# Fitting a minibinder to a phage protein

How can a small helical protein cover greasy side chains while also satisfying the charges around them? The target, a phage protein, poses this problem with a patch of leucine, isoleucine and aromatic residues set among acidic and basic groups.

Target sequence: MLNEELLEAVIKYKRNTGRNPNMLKLNPNYFRSILEELNYPEWIIKKKMTEMKKSIFGVPVELTDEVEEFEI

Starting minibinder, 76 residues: DEEEEEEEAEALGPSPLVEAAVVLHDRLAGTPATVEAIRRVVARNRPRARGVARRVLDSVDRMARRFLTLWYRYSQ

A model of the two together, with the target as the first chain:
């Protein structure tokens, strides 16, 4: 599951450094796939994709094509 | 952030409950204590949830359980 891989990376970061990540860089298509895996209805997905302050797992999100999936 | 809803809102279940479930998922972070509190909120609301709201609440609980598993795996 894509969301479980992302969650694991966030938890590993927090356990290794003692802090939440400051930001997650996510590919926009990857982020949408995550939201779909969470069973979000389309109107929620659109809202999450367009809102100014995006977050997941308590971590701010920046959508960028510079990554294929995510970068912490 | 208002969207046009279908005219038969009762068939869709409560929109506020879906939004609340999404917020719980967004806040699935911090410590095991926070995550366990989220699980209690999910359990309290699941019986009255239908359709999409129930599916999202179940997703939240599944991720909360996964969070706890991963948290303790990397602490040991």

All structures and binding outcomes here are computational estimates, and none has been measured. The binder meets the target through its helices 2 and 4, and each round makes replacements in the running best, initially the starting design.

## Round 1

Problem: What happens to affinity for the target when R66L/F67Y is introduced into the binder?

Solution: Predicted affinity holds steady. In helix 4, L66 still lies against target E4 and L7 but cannot form arginine's salt bridge to E4. Y67 keeps phenylalanine's contacts with target L7 and I11 and adds a hydrogen bond to K14. Loss and gain may cancel, and neither replacement is kept.

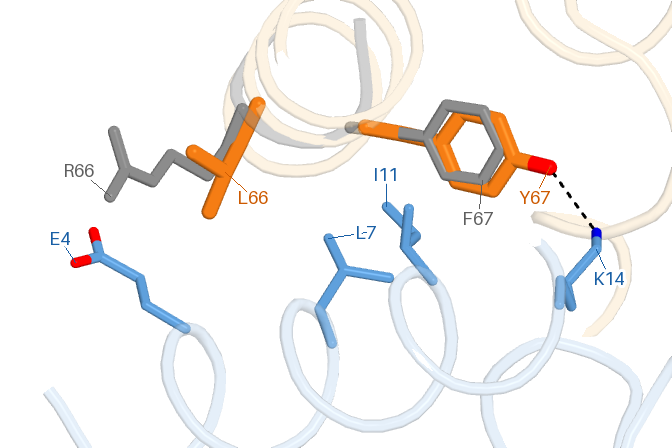
R66L/F67Y beside target E4, L7, I11 and K14, with old side chains gray, new ones orange and target residues blue. Throughout, dashed lines are the polar contacts of just the one model drawn; only those that persist from model to model count as bonds in the text.

## Round 2

Problem: L28F would impair recognition of the target. True?

Solution: Not true; modelled recognition stays steady. L28 in helix 2 only grazes target F57, whereas the larger ring rests against both L7 and F57. The added contact brings no evident benefit, so leucine stays.

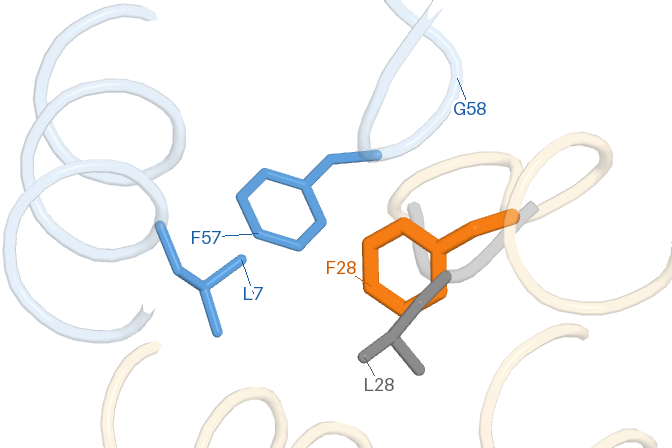
L28F with target L7, F57 and G58.

## Round 3

Problem: Where does the M63I/Y74F variant land relative to the running best?

Solution: On par, by prediction. In helix 4, the shorter I63 still reaches target N3 and F57 but no longer E4 or L7. F74, lacking a hydroxyl, loses the hydrogen bond to target E8 and the packing against E8 and K12, while retaining I11 and R15. The lost contacts appear dispensable, but the pair is not adopted.

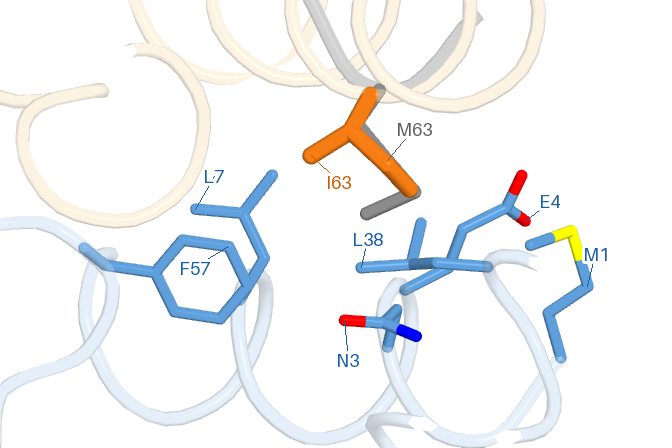
M63I among target N3, E4, L7, L38 and F57.

## Round 4

Problem: What happens to affinity when the binder receives S59E?

Solution: Computed affinity is about the same. S59 in helix 4 hydrogen bonds to target N39 and the backbone of L38. Glutamate gives up the backbone bond but still touches L38 and bonds to N39, which may be enough. Serine remains.

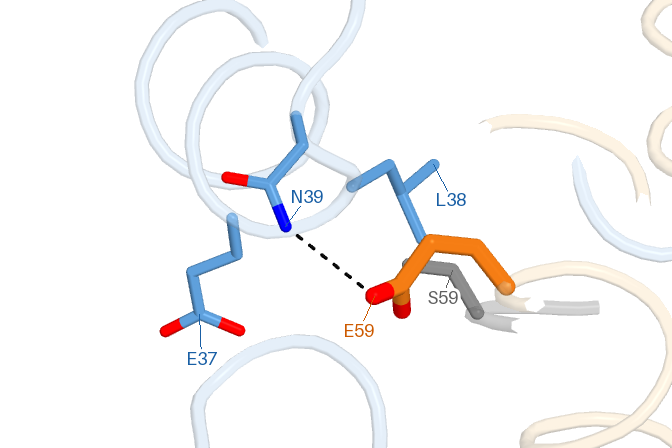
S59E beside target E37, L38 and N39.

## Round 5

Problem: D1Q would impair recognition. True?

Solution: Not true; predicted recognition holds. Neither aspartate nor glutamine makes lasting contact with the target from the binder's N-terminus, and the running best stands.

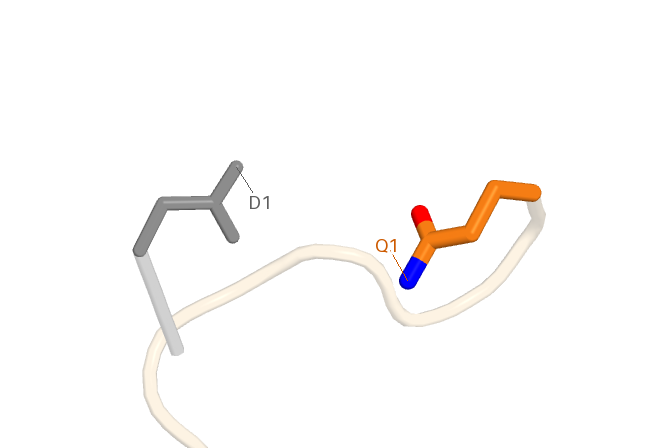
D1Q, with the old binder overlaid on the new pose and no target residue close enough to draw.

## Round 6

Problem: Where does L12Q/S15N land relative to the running best?

Solution: Above it in predicted binding, and both replacements are carried forward. Both lie in a binder loop. Position 12 has no stable target contact before or after, and position 15 merely brushes target W43 as either serine or asparagine. The contacts do not explain the gain.

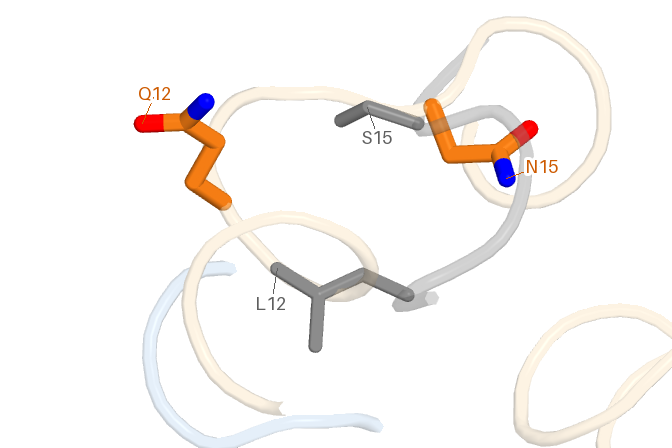
L12Q/S15N, with the old binder superposed on the new pose and no target residue within drawing range.

## Round 7

Problem: How does affinity respond to A11E?

Solution: Predicted affinity holds steady, so alanine stays. Neither residue engages the target from this spot in helix 1. Elsewhere, binder R55, M63 and R66 part from target N39, E4 and L7, respectively, at no apparent cost.

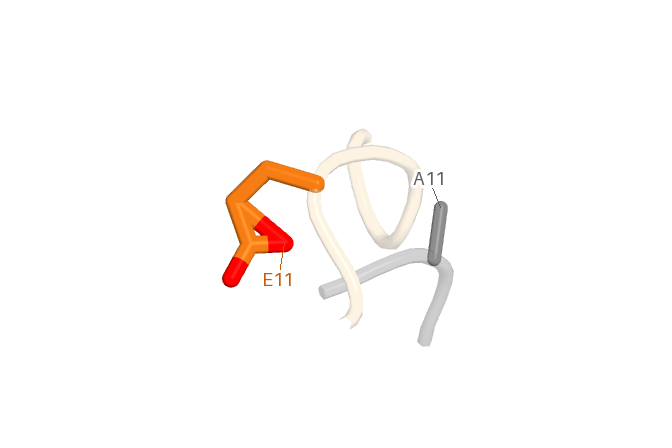
A11E, with the old binder laid over the new pose and no target residue near enough to show.

## Round 8

Problem: A9E/A21K would impair recognition. True?

Solution: True, recognition is predicted to suffer, and the pair is dropped. Position 9 in helix 1 stays off the interface. In helix 2, where A21 had no lasting contact, lysine reaches target Y40 and bonds to the backbone of L38 and N39. Binder D26 and A29 also gain contacts, but V52, R55 and V56 lose theirs with target P41, N39 and Y40. The long lysine may displace helix 4, although its effect cannot be separated from that of A9E.

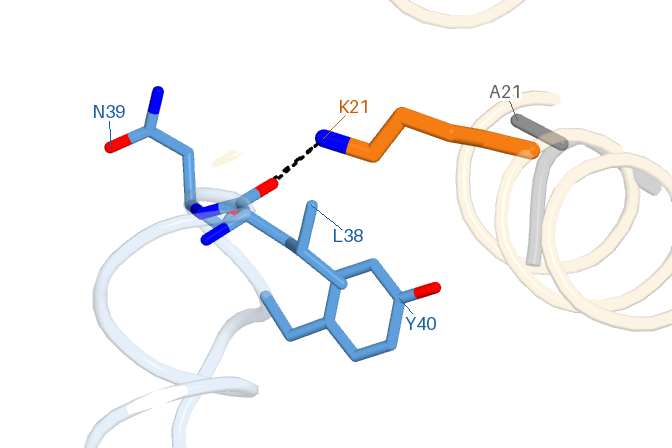
A21K with target L38, N39 and Y40.

## Round 9

Problem: Where does F67V/W71D stand against the running best?

Solution: Level with it in the prediction, and it is not kept. In helix 4, valine preserves phenylalanine's hydrophobic contacts with target L7 and I11, while D71 abandons those that tryptophan made with target K14 and R15. Other contacts shift too, and new hydrogen bonds from binder H25 to target N3 and binder D26 to target S55 may offset the losses.

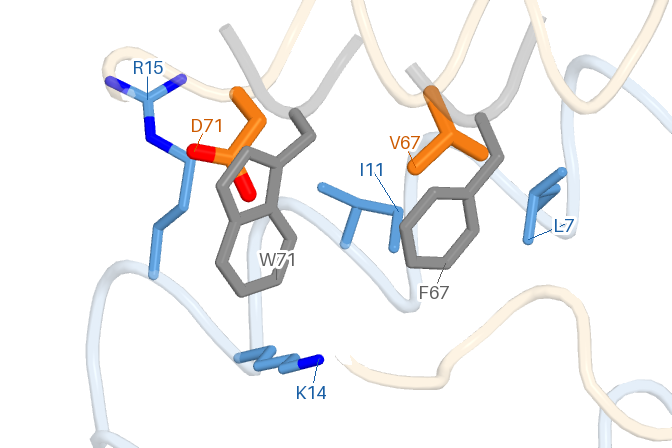
F67V/W71D near target L7, I11, K14 and R15.

## Round 10

Problem: What happens to affinity when S59M is introduced?

Solution: Predicted affinity falls, so serine stays. Methionine touches target M1 and L38 but loses serine's bond to the L38 backbone. Farther along helix 4, R66 loses its salt bridge to target E4, and binder R66 and L70 leave target L7. Glutamate also lacked the backbone bond yet bonded to target N39, so the trouble may be bulk with no compensating polar interaction.

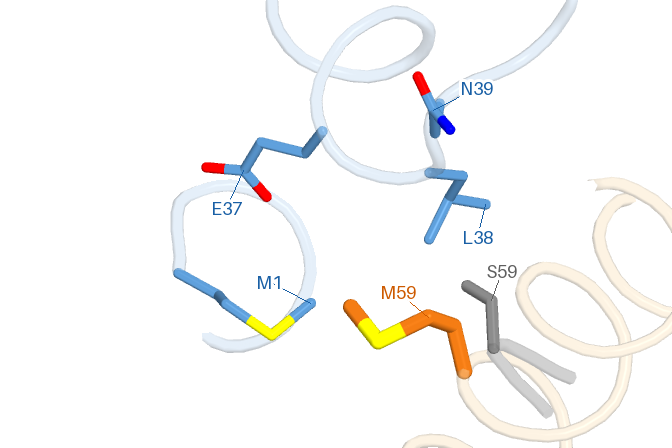
S59M among target M1, E37, L38 and N39.

## Round 11

Problem: D26K/S75D would impair recognition. True?

Solution: True, modelled recognition is impaired, and the pair is discarded. D26 in helix 2 forms a salt bridge with target K48 and a main-chain hydrogen bond with G58. Lysine loses both and brings positive charge close to K48. In helix 4, position 75 loses its faint touch on target R15, and binder Y74 leaves target E8 and K12. Repulsion is a plausible cause, though S75D may contribute.

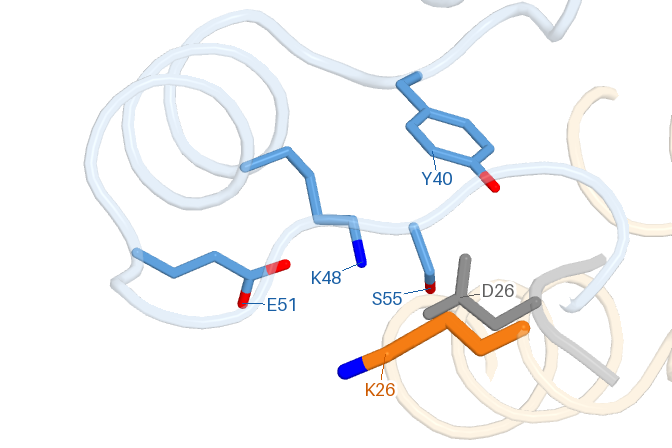
D26K near target Y40, K48, E51 and S55.

## Round 12

Problem: Where does L28S land relative to the running best?

Solution: On par in computed binding, so leucine remains. Serine gives up the marginal contact with target F57. Nearby in helix 2, L24 gains target L38 and F57, binder H25 trades target L38 for K48, and binder D26 loses its salt bridge and main-chain bond. Those links can apparently be spared when others form.

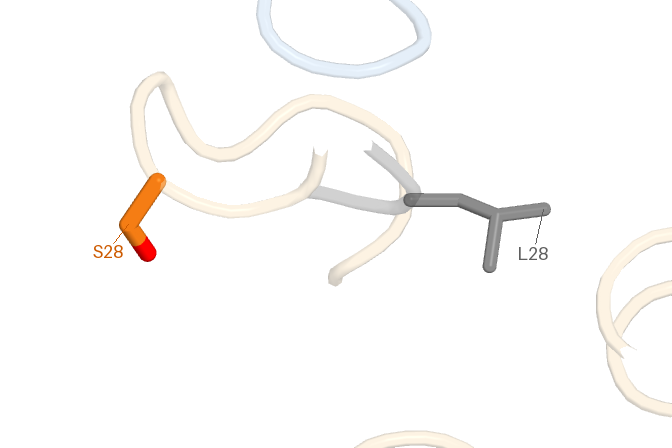
L28S, with the old binder overlaid on the new pose and no target residue close enough to include.

## Round 13

Problem: What does A29T/T69S do to affinity?

Solution: Affinity is expected to hold steady. A29 in helix 2 skims target F57 and G58, while threonine rests on G58 and hydrogen bonds to N20 and the F57 backbone. Position 69 in helix 4 stays off the interface. The new bonds may only repay the cost of shedding water, and neither replacement is retained.

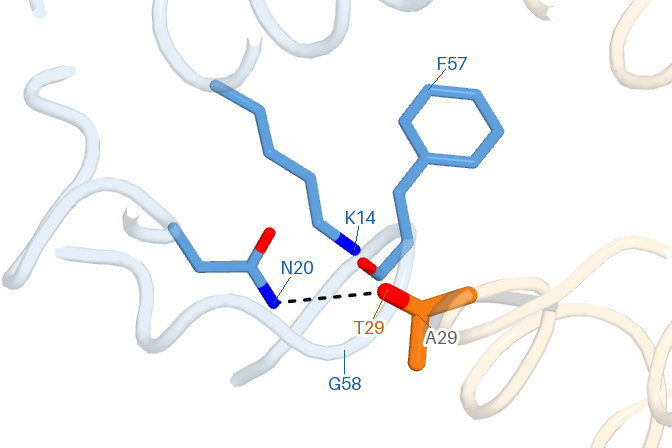
A29T with target K14, N20, F57 and G58.

## Round 14

Problem: E5A/T31G would impair recognition. True?

Solution: Not true; predicted recognition improves greatly, and this becomes the running best. Neither position 5 in helix 1 nor loop position 31 has a lasting target contact, before or after. However, binder D26 gains hydrogen bonds to target S55 and the F57 backbone, and binder H25 meets target I56, while binder R66 and L70 leave target L7. A flexible glycine may let helix 2 settle differently, but neither replacement is tested alone.

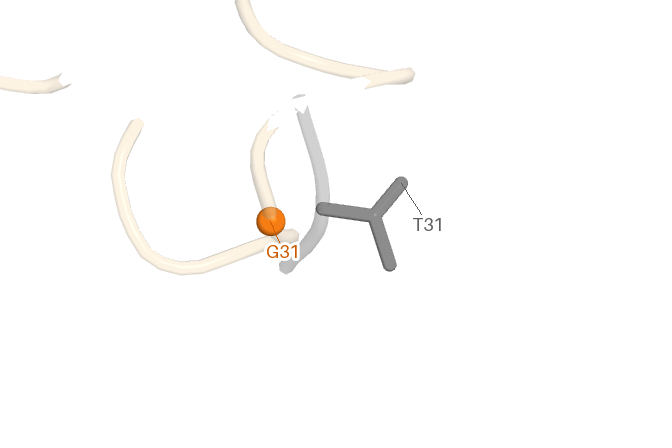
T31G, with no target residue near enough to draw.

## Round 15

Problem: Where does N15S land relative to the running best?

Solution: On par, by prediction, so asparagine stays. Restoring serine in this loop removes only a glancing contact with target W43. This hints that L12Q mattered more in round 6, although the binder has since changed.

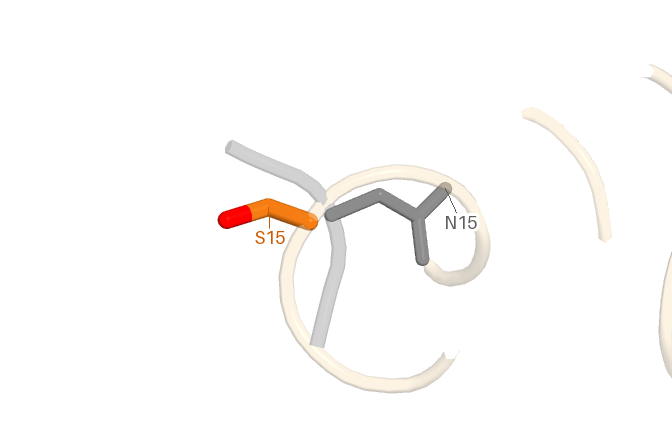
N15S, with no target residue within drawing range.

## Round 16

Problem: What happens to affinity when S59R/F67D is introduced?

Solution: Predicted affinity falls sharply, and the pair is rejected. In helix 4, R59 leans on target N39 but loses serine's hydrogen bonds and its contact with L38. D67 keeps target L7, loses I11 and puts a charge where phenylalanine covered hydrophobic surface. Burying a carboxylate and accommodating a bulky arginine could each be costly, and their shares are unknown.

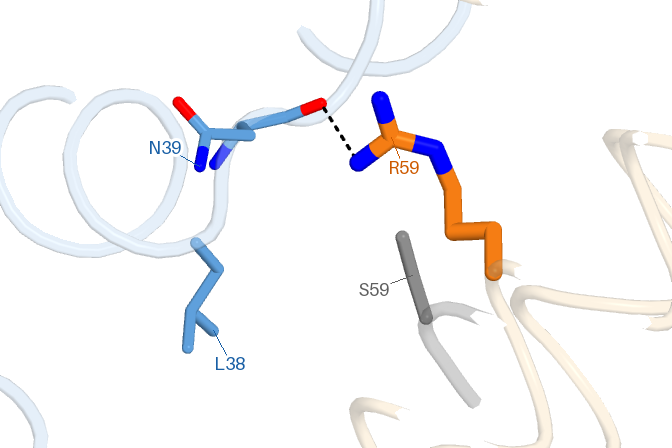
S59R beside target L38 and N39, with the old binder superposed on the new pose.

## Round 17

Problem: H25M would impair recognition. True?

Solution: Not true; modelled recognition improves, and methionine is carried forward. H25 in helix 2 lies against target L38, I56 and F57, and methionine exchanges I56 for Y40. Its flexible, nonpolar chain probably suits this hydrophobic cluster better than a polar ring does. Among other shifts, binder V18 reaches target W43, and binder R62 leaves target M1 and bonds to the E37 backbone.

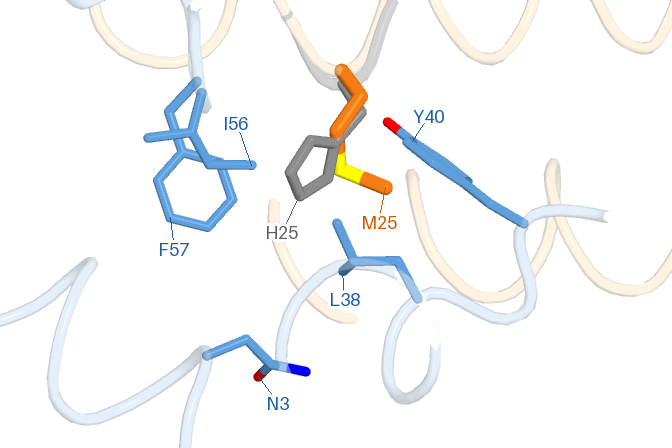
H25M among target N3, L38, Y40, I56 and F57.

## Round 18

Problem: Where does R62K stand against the running best?

Solution: Level with it in predicted binding, so arginine stays. Lysine keeps the positive charge in helix 4 but loses the bond to the target E37 backbone and only brushes M1 and E4. That bond seems to add little.

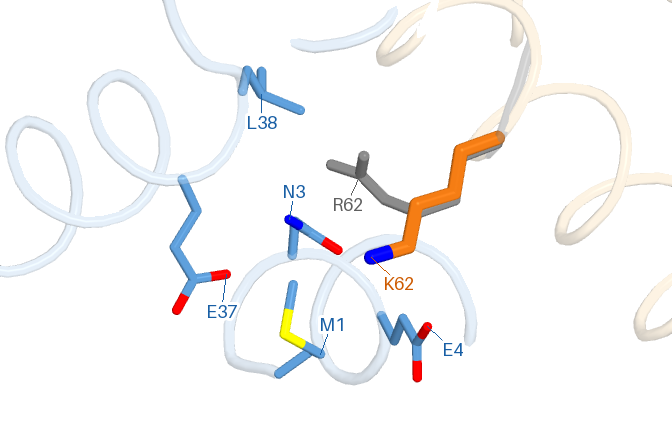
R62K near target M1, E4, E37 and L38.

## What this target wants

The overall best design carries E5A/L12Q/S15N/H25M/T31G. It is predicted to bind far better than the starting design, and its interface is modelled with confidence.

Final sequence: DEEEAEEEAEAQGPNPLVEAAVVLMDRLAGGPATVEAIRRVVARNRPRARGVARRVLDSVDRMARRFLTLWYRYSQ

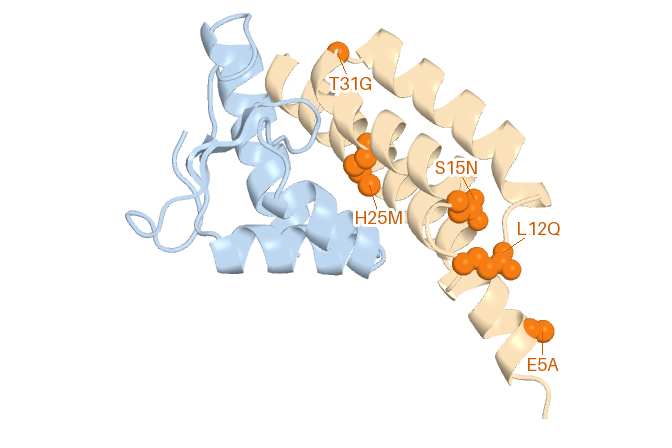
The whole final complex, with the target pale blue, the binder pale orange and side chains that differ from the start as orange spheres.

On binder helix 2, the predictions favor nonpolar side chains next to a polar anchor. V18 and V22 cover target Y40, P41, W43 and I44, and methionine at binder position 25 fits target L38, Y40 and F57. Binder D26 pairs with target K48 and bonds to S55 and the nearby backbone. Away from the interface, L12Q/S15N and E5A/T31G are favored as pairs, for uncertain reasons.

On helix 4, the predictions favor a residue at 59 that can hydrogen bond to target L38 or N39, as serine and glutamate do. Binder M63, F67 and L70 cover the hydrophobic stripe around target L7 and I11, with tyrosine or valine tolerated at binder position 67 in the pairs tried. Extra contacts from binder positions 28 and 29 bring no clear computed gain.

The predictions argue against methionine at binder position 59. With less certainty, because each comes paired with another replacement, they also argue against lysine at 21 or 26, arginine at 59 and aspartate at 67.